The target is a cadherin domain-containing protein with the sequence: SILICNLSHGLFQTTSPSFMECLSENTPVDTVVFTSQATDADSGPNSYVEYSLRGPYGNKFSIGTVDGDVRLVGELDREELSNYTLTVVATDKGEPPLSSTMDVTMMVLDVNDNTPSFSQNIYDIEIEENTLTGTDVIQVFASDADEGTNGQIRFSISGGNTNADFRIDSVTGVISVAKQLDREARSSYSLVVQAADRGSSPRVDRTTVNIVFSGENWGDVARKDVRRFHINLLHRV

The starting nanobody, numbered sequentially along its chain, is: EVQLVESGGGLVQTGDSLRLSCAASGSDLAYQPFAWFRQAPGKQRELVARVAGLSDTGYADFAKVRFTISRDTAKQTVYLQMSSLRPEDTAVYYCAVLFRGDVYWGQGTQVTVSS

Structure prediction before any mutation:
Amino acid sequence: SILICNLSHGLFQTTSPSFMECLSENTPVDTVVFTSQATDADSGPNSYVEYSLRGPYGNKFSIGTVDGDVRLVGELDREELSNYTLTVVATDKGEPPLSSTMDVTMMVLDVNDNTPSFSQNIYDIEIEENTLTGTDVIQVFASDADEGTNGQIRFSISGGNTNADFRIDSVTGVISVAKQLDREARSSYSLVVQAADRGSSPRVDRTTVNIVFSGENWGDVARKDVRRFHINLLHRV
Amino acid sequence: EVQLVESGGGLVQTGDSLRLSCAASGSDLAYQPFAWFRQAPGKQRELVARVAGLSDTGYADFAKVRFTISRDTAKQTVYLQMSSLRPEDTAVYYCAVLFRGDVYWGQGTQVTVSS
């Protein structure tokens, strides 16, 4: 929308005290975001108006005194402030001078400009050969600084999941055993785990979760000779 | 290098409770299989409790009702909550972890239960 301030014969009038505009957070500095135009229902020598902005946002927005162009002069950061209410003042040169005001709310829109990021590039875990179906074996974590759907992360296993032996909770990142495991058939996995945001152009990160069966049975570990314990540790794991 | 440090042992009376801690350092051990063992004088070392993954736990028969193993993955610490202690529980308690094909042990913490 375009802000319009009504002007009349030495007297300003406004009929629309507020408007709402949307502005992408990556809007370049020096962009004209809207143009104010005061209109005068009563034409006359008071048609000249000067524009100003009232309020605290001079570090982000300016207005051309004559042309009414509202220009971004500082970078936007939706995490700093997600909306701005600008008060545009149009003042004539009458005697006495008269003014009209209009509020414009600038809503700052999020941009999907951050990639999800896993807390670790690689996870190494051992599981016991008796691990049951349904067992939660590890939780992966990822973060994304974006908001809304752009900052919502969904997890999936995109590779290395032979026979779908594991599954991941798409929201929590918890990996669990999906099928009865057979150490004799397969002793290790290298799962490729993906974190994707839910933006319209999703960004992704990947990590590797290495899962191996332990070569040790805790019962056998307990029964070993204490004096030779250190040597057996080297052979078992 | 992997290091395990047990703490929380001591002298207690029959019926008391103790919580043992095993702090792990030197590698990323938060999700590795851990176990508590104990060794009484003149006896073989025996498994008390184990934990794998997030919460896959198992217990020896003598510990099943009275002891609880748990873990804090953020601190890489494993706990053994022991309740209703008996003189037969007197032993050195050891923490162990499986990591990259090896078993690593702590130095142990003494638990003594008087009648």

All structures and binding outcomes here are computed predictions, not measurements.

If L54Y, R100P and G101P are tested together, the variant should come out far behind the starting design. In that design, L54 in CDR2 forms a backbone hydrogen bond with target D136 and rests against target V174. In CDR3, R100 makes a salt bridge to target D124, and the backbones of R100 and G101 bond to target E126. Proline lacks both a charge and a backbone NH, so it plausibly undoes these CDR3 interactions, but the variant cannot be placed reliably and no substitution can be blamed alone. The starting design remains the parent sequence, on which the next variant is built.

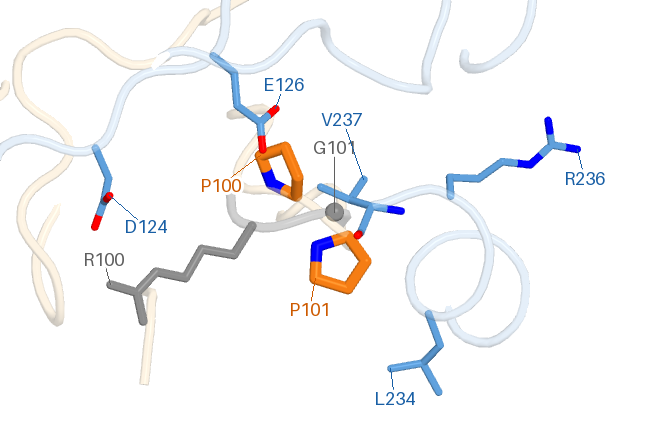
R100P and G101P are laid onto the parent's pose near target D124 and E126, with old side chains gray, new ones orange and target residues blue. Only one of the repeated predictions is pictured each time, with dashes for its possible hydrogen bonds; the discussion ignores those that don't recur across predictions.

The G101E mutant should bind the target less avidly than the parent sequence. It puts an acidic side chain where the glycine backbone bonds to target E126, itself acidic. Charge repulsion or crowding could explain the loss, although the model gives no dependable pose to distinguish them. G101 is retained.

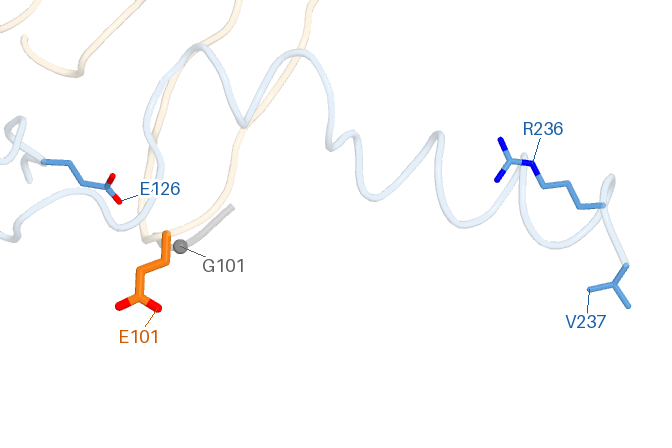
G101E is shown with target E126, R236 and V237.

Predicted affinity for the variant carrying Q32E, L54W and D102L goes down sharply. In the parent sequence, Q32 in CDR1 hydrogen-bonds to the backbone of target D124 and E126, L54 lies against target D136 and V174, and D102 in CDR3 has no stable partner. Glutamate would bring negative charge to an acidic strand, and tryptophan may be too bulky, but the variant's placement is uncertain and the effects cannot be separated. None is kept.

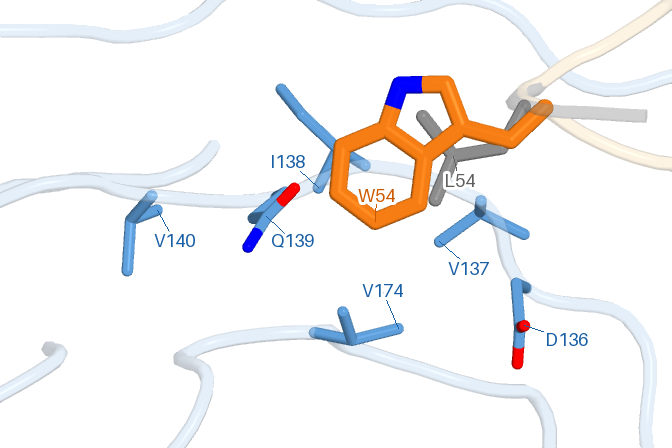
L54W is laid onto the parent's pose beside target D136, I138 and V174.

After D28N, P33L and G54 in place of leucine (L54G), the binder is expected to show a gain in affinity over the parent sequence. In CDR1, N28 trades a hydrogen bond to target Q120 for glancing contacts, while L33 reaches target E128 as well as the E126 that proline touched. G54 keeps the backbone bond to target D136 without a side chain. The binder shifts, bringing Y31 against target D136 and R100 against target D124, while R100 loses its bond to target E126. All three substitutions enter the parent sequence, their individual shares unresolved here.

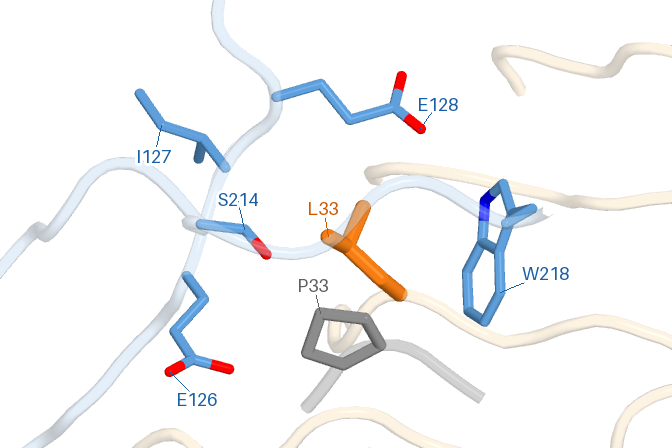
P33L is shown with target E126, I127, E128 and W218.

As a result of D56S and G101T, predicted affinity decreases greatly. Serine removes a CDR2 charge lying close to the like-charged target E128, which might seem helpful, but threonine adds a branched side chain where G101 bonds to target E126. No reliable pose emerges. Given G101E, losing the glycine is the likelier cause, though this variant does not isolate it. Both substitutions are dropped.

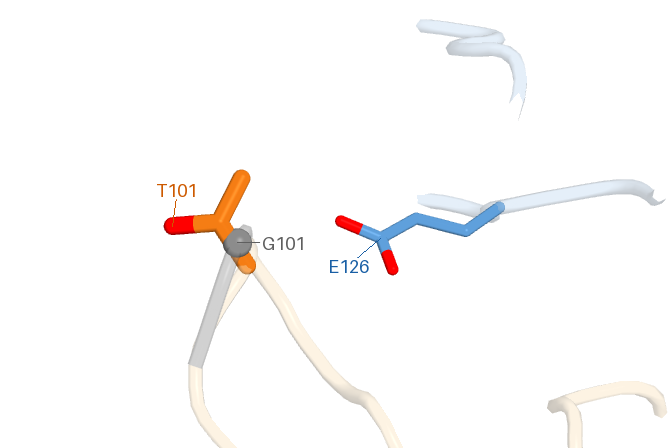
G101T is shown with target E126.

Binding to the target under L33F is predicted to be severely impaired. Leucine fits against target E126 and E128, and a rigid aromatic ring may be too large for that space. This remains an inference, since the variant has no trustworthy modelled arrangement. L33 stays.

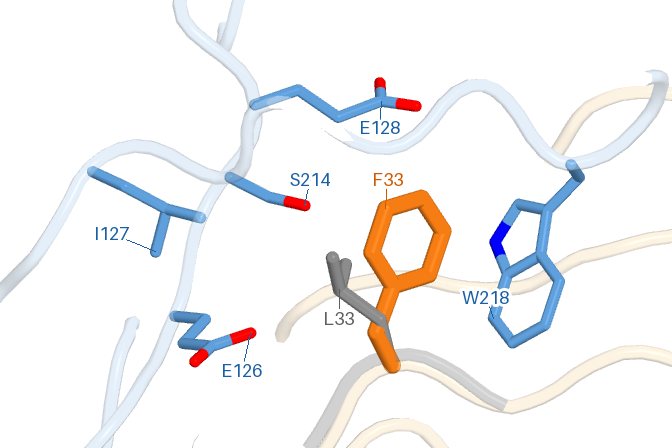
L33F is shown with target E126, E128, S214 and W218.

If F34I, G54N and F99Y are tested together, the variant should come out behind the parent sequence. In CDR1, I34 loses a faint contact with target W218, and in CDR3, Y99 remains peripheral. N54 bonds to the backbone of target D136 and adds contacts with target I127 and V137. The binder moves, so that Y31 leaves target D136, V137 and Q139 for I125, and both Y31 and G53 gain backbone bonds to target E126. The new bonds may not repay the displacement of Y31. The parent sequence is unchanged.

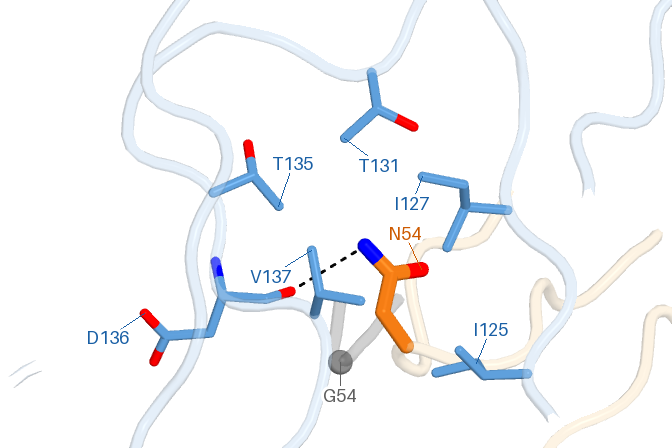
G54N is shown with target I127, D136 and V137.

The L98K mutant should bind the target more avidly than the parent sequence. Leucine at this CDR3 position lies against target E216 and W218. Lysine keeps the W218 contact and adds hydrogen bonds to target S214 and the backbone of E216. Its hydrocarbon stem probably stands in for leucine while its amine reaches polar partners. Although Y31 loses contact with target D136, K98 is carried forward.

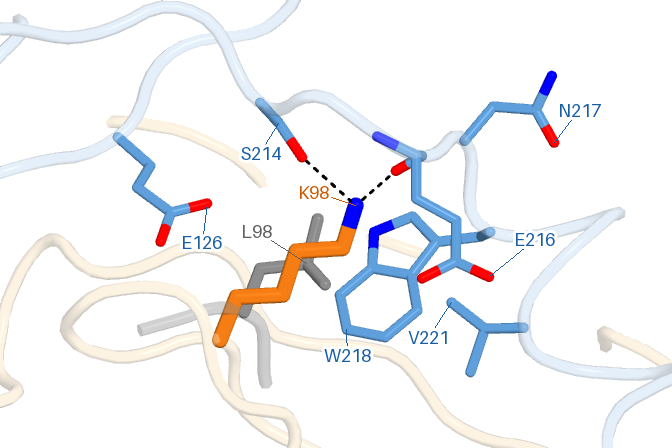
L98K is shown with target S214, E216 and W218.

Predicted affinity for the F99Y variant stays about the same. Phenylalanine only grazes target E126, and tyrosine only grazes target D124 and E126, so the added hydroxyl appears to find no useful partner. The parent sequence keeps F99.

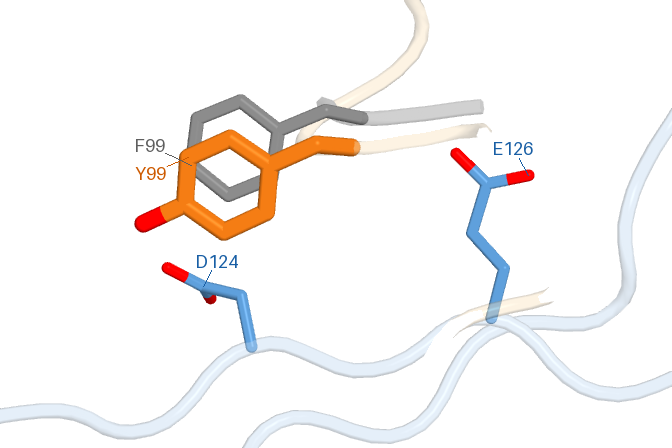
F99Y is shown with target D124 and E126.

After L33P, the binder is expected to show a loss in affinity relative to the parent sequence. Leucine now spans target E126, E128 and W218, whereas the restored proline reaches only E126. Binder K98 exchanges its bond to target S214 for a salt bridge with target E128, and R50 in CDR2 no longer nestles against E128. A new bond from Q32 to the target E126 backbone and relief of the like-charge approach at binder D56 apparently do not compensate. This reversion supports a contribution from L33 itself, which is retained.

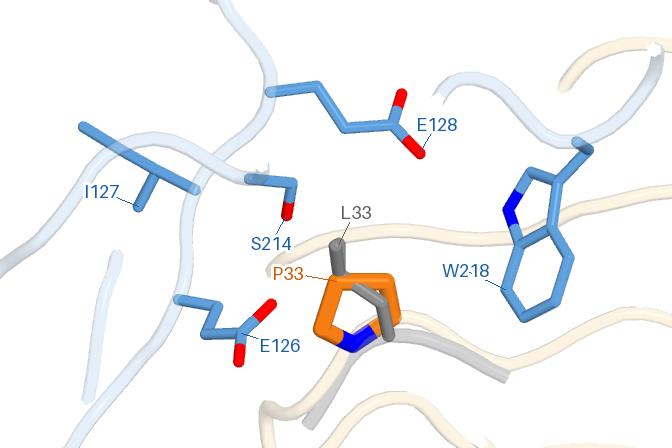
L33P is shown with target E126, E128, S214 and W218.

As a result of Q32R, F99R and V103L, computed affinity decreases steeply. R32 gives up glutamine's bond to the target D124 backbone and its contact with target I125, and neither arginine does more than brush the acidic residues nearby. In CDR3, L103 adds target W218 to the existing V221 contact, but the pose changes and N28 loses target Q120. Positive charge near this acidic strand is evidently no guarantee of a salt bridge. The responsible substitution is unknown, and all three are discarded.

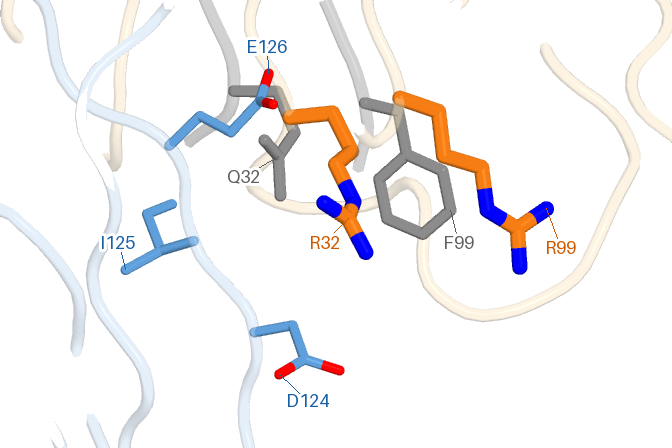
Q32R and F99R are shown with target D124, I125 and E126.

Modelled binding under Y31K is strongly impaired. The CDR1 tyrosine lies across target V137, I138 and Q139, whereas lysine only skims this region and forms no salt bridge with target D136. Binder R50 also loses its close fit against target E128. This partly hydrophobic patch seems to suit a broad ring better than a flexible, charged chain. Y31 is kept.

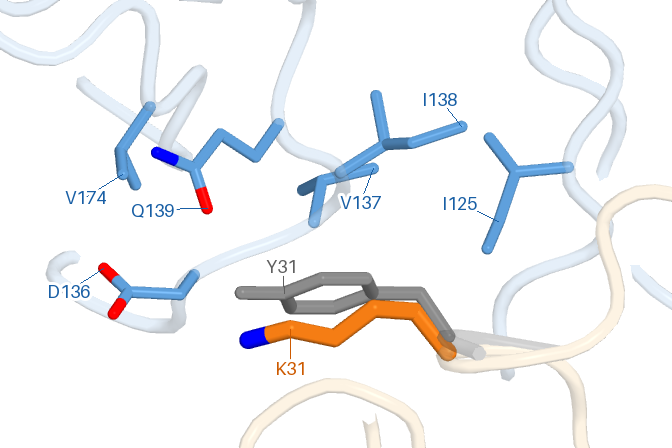
Y31K is shown with target D136, V137, I138 and Q139.

If Y31S is tested, it should come out behind the parent sequence. Serine still contacts target I138 but no longer covers V137 or Q139. The loss is milder than with lysine, perhaps because both remove the ring but serine brings no charge to the patch. Tyrosine again stays.

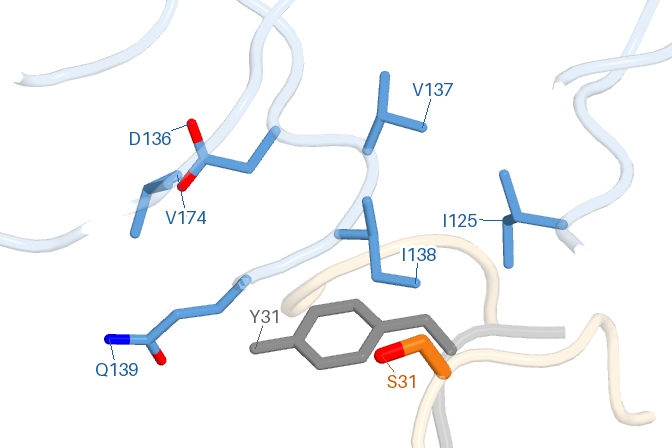
Y31S is shown with target V137, I138 and Q139.

The Q32A mutant should bind the target more avidly than the parent sequence. The local contacts do not explain this, since alanine loses the bond to the target D124 backbone and most of the contact with target I125. Elsewhere, N28 leaves target Q120 for I138 and a bond to the Q139 backbone, Y31 exchanges target Q139 for D136, and G54 loses its bond to target D136. A smaller residue may let CDR1 settle more favorably. A32 joins the parent sequence.

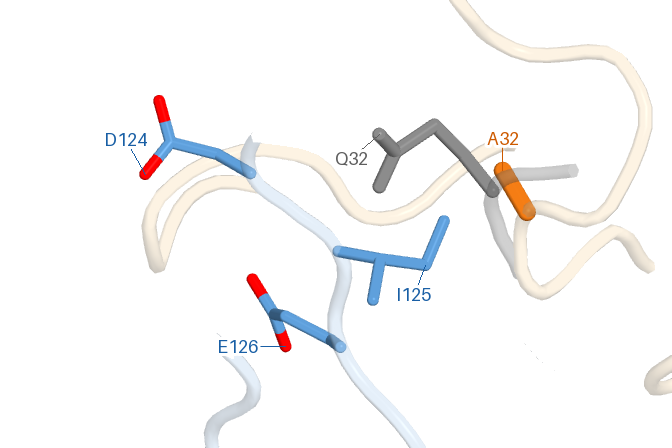
Q32A is shown with target D124, I125 and E126.

Predicted affinity for the variant carrying N28Y and F34M goes up. Y28 preserves asparagine's contacts with target Y123 and I138 and the bond to the Q139 backbone, and also reaches target F141. M34, like phenylalanine, only grazes target W218, while Y31 returns from target D136 to Q139. An aromatic ring among these aromatic and aliphatic residues is a plausible source of the gain, but the substitutions are not tested separately. Both are kept.

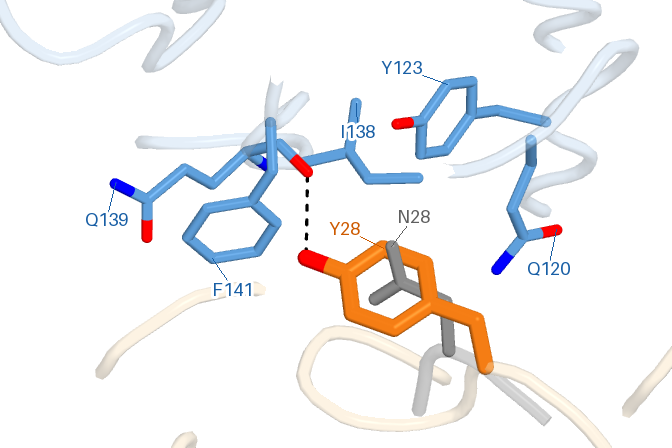
N28Y is shown with target Y123, I138, Q139 and F141.

The best design overall carries D28Y, Q32A, P33L, F34M, L54G and L98K. It has a confidently modelled interface and is predicted to bind far better than the starting nanobody. Its sequence is: EVQLVESGGGLVQTGDSLRLSCAASGSYLAYALMAWFRQAPGKQRELVARVAGGSDTGYADFAKVRFTISRDTAKQTVYLQMSSLRPEDTAVYYCAVKFRGDVYWGQGTQVTVSS

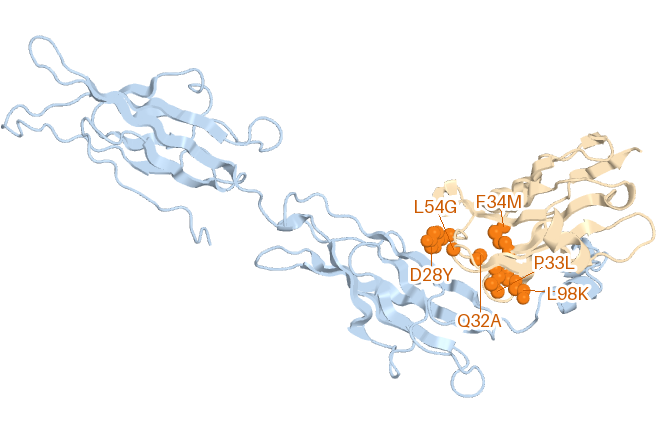
The final complex is shown with the target pale blue, the binder pale orange and the side chains that differ from the start as orange spheres.

The predictions favor aromatic residues at binder positions 28 and 31, covering target Y123, V137, I138, Q139 and F141, followed by a small alanine at 32 and a leucine at 33 against target E126 to E128. Binder A35, F37, L47, A96, V103 and W105 provide a hydrophobic surface for the target helix bearing W218, V221 and A222, although none is varied alone. Positive charge appears useful where it has a defined partner: K98 with target S214 and the E216 backbone, R50 with target E128, and R100 with target D124. Glycine is preferred at binder position 101 and, on weaker evidence from combined substitutions, at 54. The predictions argue against adding a side chain at 101, placing phenylalanine or proline at 33, removing the ring at 31, or adding basic residues merely because the target surface is acidic.